Questions and Answers on an Antibody Against an AsnC/Lrp-Type Regulator Domain

Target, the ligand-binding domain of a transcription regulator of the AsnC/Lrp family from Chloroflexota: MKAHVLVKTQKMETANVVEVMRRVKGVVVADLTFGSYDAIAIVEAEDLNAPGRAIIREIRTLSGILDTITCLAVGATTPAGSR
Starting antibody, heavy and light variable domains: VH: EVKLVESGGGLVQPGGSLRLSCATSGFTFGNYGMAWVRQPPGKALEWLAFIRNKYYGETTDYSASVKGRFTISRDNSQSILYLQMNTLRAEDSATYYCARSVNPFGTLDYWGQGTLVTVSA VL: QVLMTQTPLSLPVSLGDQASISCRSSQSLRFNKNINALEWYLQKPGQSPKLLIYKASERDSGVPDRFSGSGSGTDFTLKISRVEAEDLGVYYCFQTLHLPYTFGGGTKLEIK

Co-folded model of the target and the binder:
Amino acid sequence: MKAHVLVKTQKMETANVVEVMRRVKGVVVADLTFGSYDAIAIVEAEDLNAPGRAIIREIRTLSGILDTITCLAVGATTPAGSR
Amino acid sequence: EVKLVESGGGLVQPGGSLRLSCATSGFTFGNYGMAWVRQPPGKALEWLAFIRNKYYGETTDYSASVKGRFTISRDNSQSILYLQMNTLRAEDSATYYCARSVNPFGTLDYWGQGTLVTVSA
Amino acid sequence: QVLMTQTPLSLPVSLGDQASISCRSSQSLRFNKNINALEWYLQKPGQSPKLLIYKASERDSGVPDRFSGSGSGTDFTLKISRVEAEDLGVYYCFQTLHLPYTFGGGTKLEIK
């Protein structure tokens, strides 16, 4: 299971939130982003049920986070133009 | 099921070289950081080297004891981690473990069974 | 580099006892105010190490709740509330804040 978590942070907290997300088990990437959201985390778990939801819930409860949107990754057949 | 299997250990003379391999399966290898950790017989664990996942550019870091002599590398297409060991010394004798990191920093959730390296004259 | 000191080196116990293992670091492992980059591993005889605790107090999945980690900064403790035979082995603390990352020297939990 692979998910992208888009994160909005409190003012001045983005670098801190990214460092904390990088310490969450199952977060294989966490980084700053441009645009409407301030950071992204890429989450891998063995399945979408309890393990995957626990990781996403752990992210949502981190100090400095205002909002998250979770996008589950589905297999893409044409990366350029996939929606 | 996540599997890590080290190979390539053996007996080697001081000054010699050896390449260890870690064959992996059961996870998307390129998304995970990987580490080598060694343990001399009857002694403590020693972290040696780390290579980051493809999203972090596969950058590497080493302990002072092996920097300049050992090279960690990965083949993401074959899902194999390597440790090239050059200029081997008696104090390099140990069981060598590969391990998977669940985060970009080196929290090591799955370990192989280890491969024994013996450096003796 | 960060020196990790574990005490005791050997901890003999009876089954059912509480056990307490200490780890001290030569530098603070706290980052981000509330997070400590400190982990605990158990190596059972003849086996590879296994992750027990990360971020000082977070149990890995499948780790029994009789294991608890605590501490902050430079002082950390692993407690086992009721020791079982499967808990015997060598415990290592490990820090991932300061490169190069370092293990403690180990604490052997054994039957007295």

What does the antibody face? The site combines the target's helix residues Asn16, Glu19, Val20, Arg22, Arg23 and Glu58, the loop Val24 to Val27, and strand residues Lys2, Val28 to Asp31 and Glu44. It is rich in charge, with a greasy valine patch. The heavy chain brings its first loop (Asn31, Tyr32), second loop (Asn53, Tyr55, Tyr56) and third loop (Val102 to Tyr110). The light chain adds its first loop (Phe31 to Ala37), Tyr54 and Lys55 nearby, and Thr96 in its third loop. Numbering runs straight along each chain, not by an antibody scheme.

How is any of this known? Both the structures and the binding outcomes are computed from models of the complex; nothing here is measured.

1. Can I order heavy Val102Ala without worrying about losing binding? Val102 sits in the third heavy loop, packing on the target's Lys25 and pairing backbone to backbone with its Gly26. Yes, predicted binding improves by a large margin, and this becomes the incumbent. Ala102 keeps both contacts, while neighbouring heavy Asn103 now hydrogen-bonds to the backbone of the target's Arg23. Perhaps the smaller side chain lets the loop settle closer.

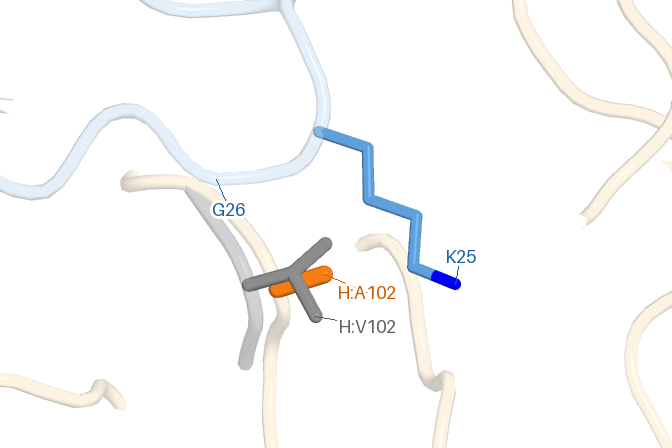
Heavy Val102Ala with the target's Lys25 and Gly26; the old side chain is gray, the new one orange and the target's residues blue. These views use one predicted model apiece and draw its polar contacts as dashes; the text counts only contacts that most of the models share.

2. Can the heavy Tyr32Asn + Tyr55Ile variant out-bind the incumbent? Tyr32 hydrogen-bonds to and packs on the target's Glu44; Tyr55 lies over its Val28, Val29 and Ile42. No, it is predicted to fall short, and the incumbent stays. Asn32 hardly reaches Glu44, and Ile55 keeps only Val29. Losing two broad aromatic rings probably costs contact, though the pair cannot be separated.

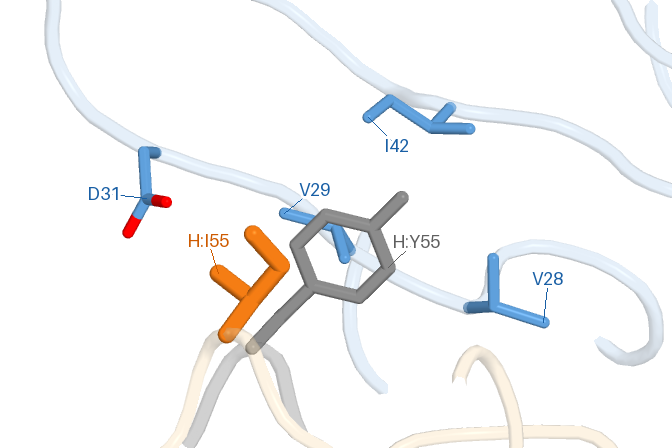
Heavy Tyr55Ile with the target's Val28, Val29, Asp31 and Ile42.

3. Quick sanity check on heavy Tyr56Asn + Phe105Leu: gain, loss, or wash? Tyr56 packs on the target's Val29 and hydrogen-bonds to Arg22 and to the backbone of Ala30; Phe105 packs on Arg22 and Arg23. Loss, and a large one in prediction, so the incumbent stays. Asn56 reaches only the backbone of Val28, while Leu105 still covers both arginines. The short Asn56 likely gives up too much surface, but Leu105 may share the blame.

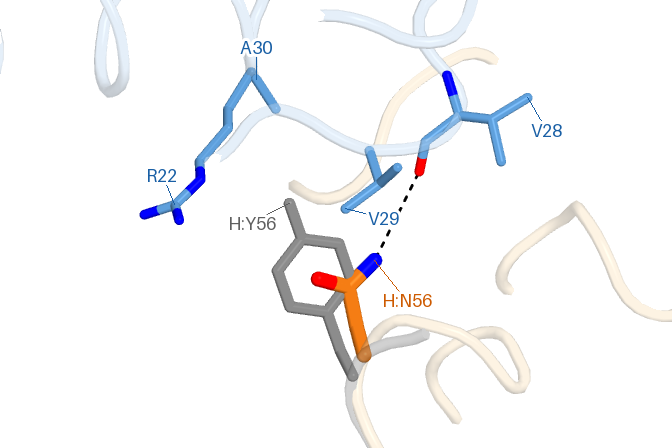
Heavy Tyr56Asn with the target's Arg22, Val28, Val29 and Ala30.

4. Should I prioritize heavy Tyr110Arg + light Lys55Tyr when choosing which binders to make? Heavy Tyr110 hydrogen-bonds to the target's Glu46, and light Lys55 forms a salt bridge with Glu58. No, deprioritize it; predicted binding falls sharply and the incumbent stays. On paper the contacts look good: Arg110 makes a salt bridge with Glu46, and Tyr55 hydrogen-bonds to Glu58 and to the backbone of Arg23, Val24 and Lys25. They do not explain the fall, and neither substitution can be singled out.

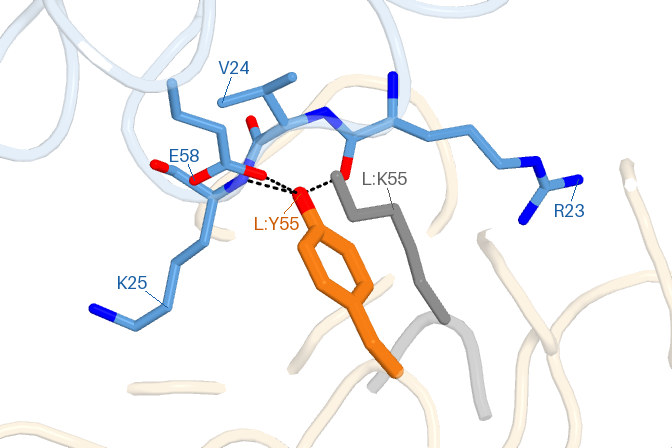
Light Lys55Tyr with the target's Arg23, Val24, Lys25 and Glu58.

5. Does the heavy Phe105Tyr variant gain or lose affinity for the target? Phe105 packs on the target's Arg22 and Arg23. It gains affinity, by prediction, and takes over as the incumbent. Tyr105 keeps that packing and adds a hydrogen bond to Glu19. The likely reason is simple: the ring stays, and its new hydroxyl gives it a polar partner.

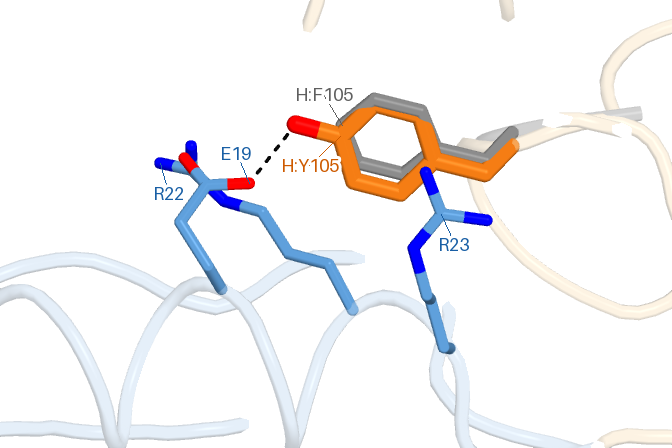
Heavy Phe105Tyr with the target's Glu19, Arg22 and Arg23.

6. Can I order heavy Asn103Asp without worrying about losing binding? Asn103 packs on the target's Arg23 and its side chain hydrogen-bonds to that residue's backbone. No, predicted binding drops, and the incumbent stays. Asp103 still packs on Arg23 but loses the hydrogen bond, which may explain the drop. A negative charge beside an arginine is evidently not enough here.

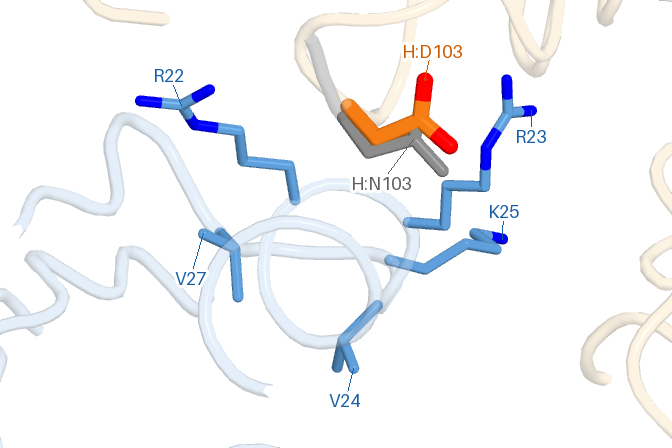
Heavy Asn103Asp with the target's Arg22, Arg23, Val24, Lys25 and Val27.

7. Can the heavy Tyr55Trp variant out-bind the incumbent? Tyr55, in the second heavy loop, packs on the target's Val28, Val29 and Ile42. No, it ties in prediction, so the incumbent stays. Trp55 covers the same three residues. One large aromatic ring seems able to stand in for the other on this greasy patch.

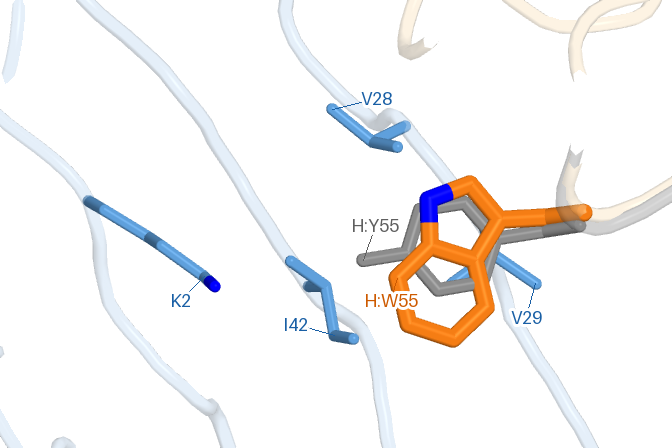
Heavy Tyr55Trp with the target's Lys2, Val28, Val29 and Ile42.

8. Quick sanity check on heavy Ala102Tyr + heavy Tyr105Ser + light Thr96Phe: gain, loss, or wash? Ala102 touches the target's Lys25 and Gly26, Tyr105 holds Glu19 and both arginines, and light Thr96 hydrogen-bonds to Arg23 through backbone and side chain. Loss, again large in prediction, and the incumbent stays. Tyr102 keeps its predecessor's contacts. Ser105 bonds to Arg22's backbone but gives up Glu19, and Phe96 packs on Arg23 without the hydrogen bonds. Lost polar contacts are a plausible cause, but the three changes are entangled.

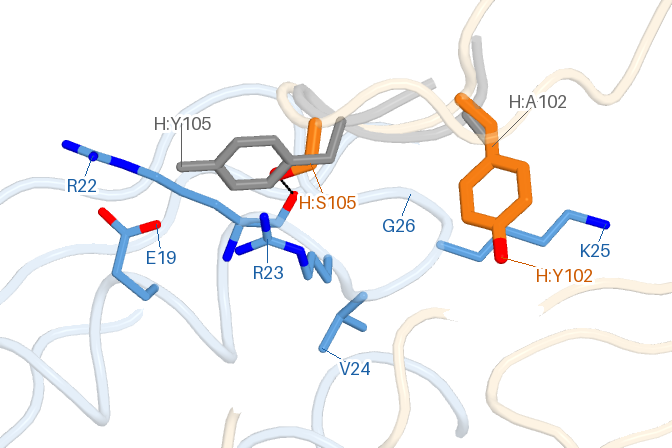
Heavy Ala102Tyr and Tyr105Ser with the target's Glu19, Arg22, Arg23, Val24, Lys25 and Gly26.

9. Should I prioritize heavy Asp109Arg + light Phe31Trp + light Ile35Ser when choosing which binders to make? Heavy Asp109 rests against the target's Lys25; light Phe31 packs on Val20 and Arg23, and light Ile35 on Val20. No, deprioritize it; predicted binding falls a long way, and the incumbent stays. Arg109 puts positive charge near Lys25, Trp31 adds contact with Glu19, and Ser35 nearly loses Val20. Charge repulsion and a polar residue facing a valine both look unfavourable, with no way to apportion the loss.

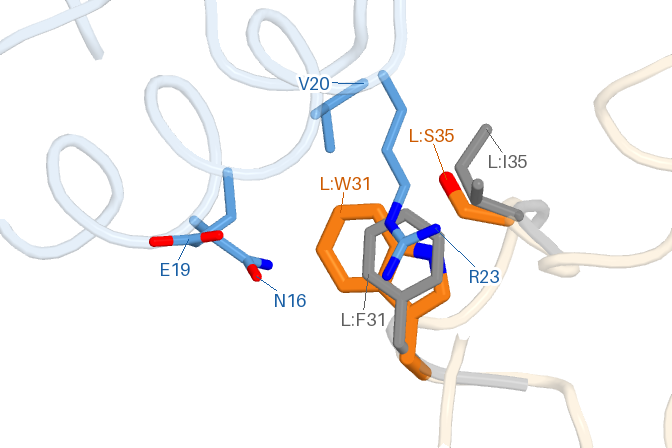
Light Phe31Trp and Ile35Ser with the target's Asn16, Glu19, Val20 and Arg23.

10. Does the heavy Pro104Leu + light Ile35Leu variant gain or lose affinity for the target? Heavy Pro104 packs on the target's Arg22, and light Ile35 on its Val20. It gains affinity, by prediction, and becomes the incumbent. Leu104 pairs backbone to backbone with Arg22 and spreads onto Val28 and Val29; Leu35 stays on Val20. Extra greasy contact from Leu104 may help, although the two substitutions are not tested apart.

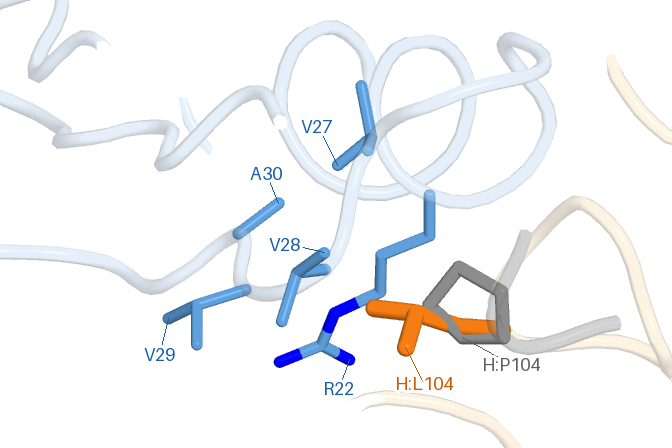
Heavy Pro104Leu with the target's Arg22, Val27, Val28, Val29 and Ala30.

11. Can I order heavy Asn103Asp + light Ala37Asp without worrying about losing binding? Heavy Asn103 again holds the backbone of the target's Arg23, while light Ala37 only grazes that residue. Yes, predicted binding should hold steady, though without a gain, so the incumbent stays. Asp103 loses its hydrogen bond as before, and light Asp37 forms a salt bridge with Arg23. That new charge pair may offset the loss, but the incumbent has also changed since Asn103Asp was tried alone.

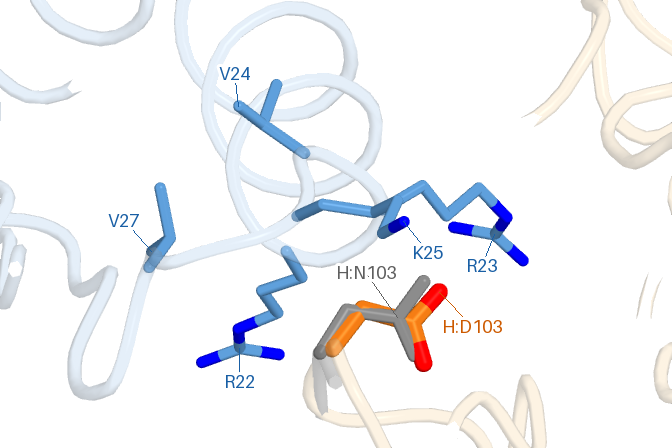
Heavy Asn103Asp with the target's Arg22, Arg23, Val24, Lys25 and Val27.

12. Can the heavy Asn31Asp + heavy Tyr105Arg + light Ala37Trp variant out-bind the incumbent? Heavy Asn31 packs on the target's Val28 and hydrogen-bonds to Glu44, heavy Tyr105 holds Glu19, Arg22 and Arg23, and light Ala37 scarcely meets Arg23. Yes, it is predicted to, and it takes over. Asp31 forms a salt bridge with Lys2, Arg105 forms one with Glu19, and Trp37 packs on Arg23. The new charge pairs may outweigh the like charges now near Glu44 and the two arginines, but no single change earns the credit.

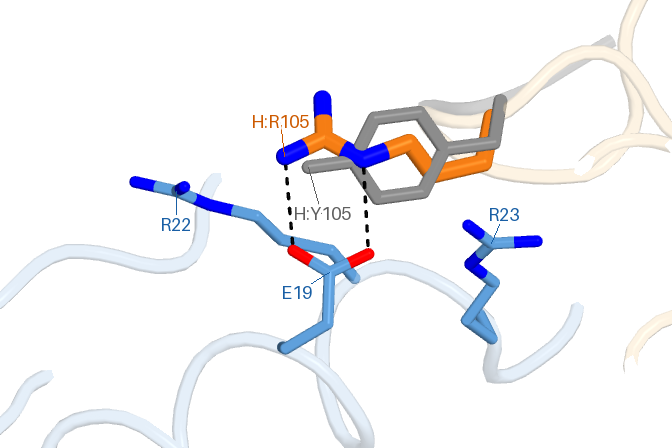
Heavy Tyr105Arg with the target's Glu19, Arg22 and Arg23.

13. Quick sanity check on heavy Tyr56Trp: gain, loss, or wash? Tyr56 now packs on the target's Val29 and Asp31, and hydrogen-bonds to Asp31 and the backbone of Ala30. Loss, a large one in prediction, and the incumbent stays. The model cannot place Trp56 with confidence, so its contacts are unknown. Its bulk may simply not fit where tyrosine does.

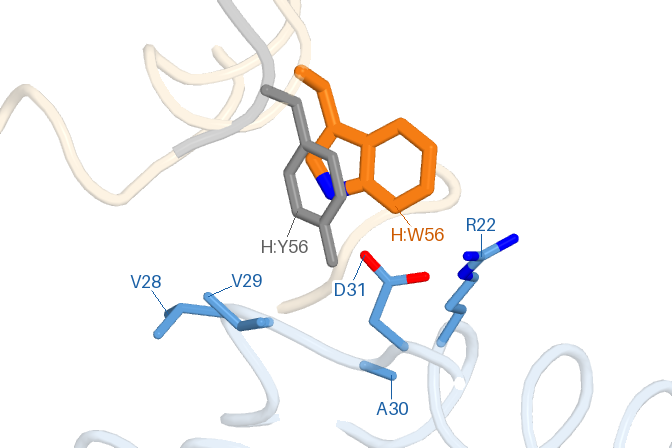
Heavy Tyr56Trp with the target's Arg22, Val28, Val29, Ala30 and Asp31.

14. Should I prioritize heavy Asn103Gln when choosing which binders to make? Asn103 packs on the target's Arg23 and hydrogen-bonds to its backbone. No, deprioritize it; predicted binding falls heavily, and the incumbent stays. Gln103 keeps that bond and even spreads onto Val24 and Lys25, while heavy Arg105 loses its packing on Arg22. These contacts do not fully explain so large a fall; the longer side chain may disturb the loop.

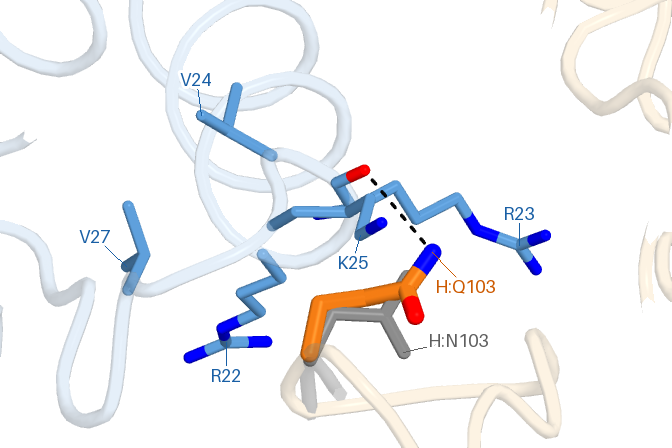
Heavy Asn103Gln with the target's Arg22, Arg23, Val24, Lys25 and Val27.

15. Does the light Tyr54Leu variant gain or lose affinity for the target? Tyr54, a framework residue beside the second light loop, packs on the target's Lys25. Neither; predicted affinity is unchanged, and the incumbent stays. Leu54 packs on the same lysine, so the aromatic ring seems dispensable here.

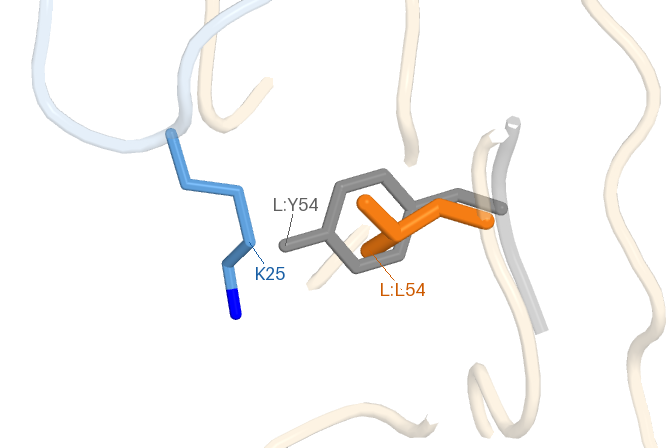
Light Tyr54Leu with the target's Lys25.

Which design finishes best? The one from round 12, which carries heavy Asn31Asp, Val102Ala, Pro104Leu and Phe105Arg with light Ile35Leu and Ala37Trp. It is predicted to bind far better than the starting antibody.

Final antibody, heavy and light variable domains: VH: EVKLVESGGGLVQPGGSLRLSCATSGFTFGDYGMAWVRQPPGKALEWLAFIRNKYYGETTDYSASVKGRFTISRDNSQSILYLQMNTLRAEDSATYYCARSANLRGTLDYWGQGTLVTVSA VL: QVLMTQTPLSLPVSLGDQASISCRSSQSLRFNKNLNWLEWYLQKPGQSPKLLIYKASERDSGVPDRFSGSGSGTDFTLKISRVEAEDLGVYYCFQTLHLPYTFGGGTKLEIK

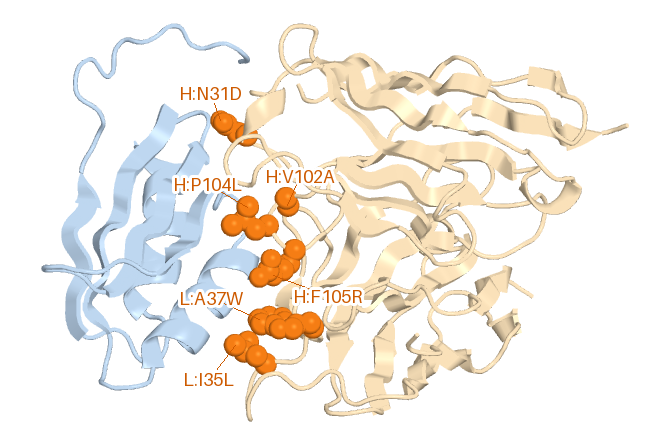
The whole final complex, with the target pale blue, the binder pale orange, and the side chains that differ from the start shown as orange spheres.

What does this target want from a binder? The predictions favor a third heavy loop that sits close: small alanine at 102, and asparagine at 103, where aspartate alone and glutamine both lose. At 105 they favor a side chain that meets the target's Glu19 while covering Arg22 and Arg23. Tyrosine does so on its own evidence; arginine does so within a winning trio.

What suits the valine patch? A large aromatic at heavy 55, tyrosine or tryptophan alike, and tyrosine specifically at heavy 56. Leucine at heavy 104 and light 35 arrives in a winning pair, so each one's share is unknown.

What about the light chain? Light 37 has room to reach the target's Arg23, with tryptophan in a winning combination and aspartate in a neutral one. Light 54 tolerates leucine. Light Lys55 and Thr96 are best kept, since their replacements appear only in losing combinations.

What should be avoided? Swapping heavy Asn103, crowding heavy 56 and, more tentatively, placing positive charge near the target's Lys25 or a small polar residue against its Val20. A longer list of contacts is no guarantee either: some substitutions gain contacts and are still predicted to bind worse.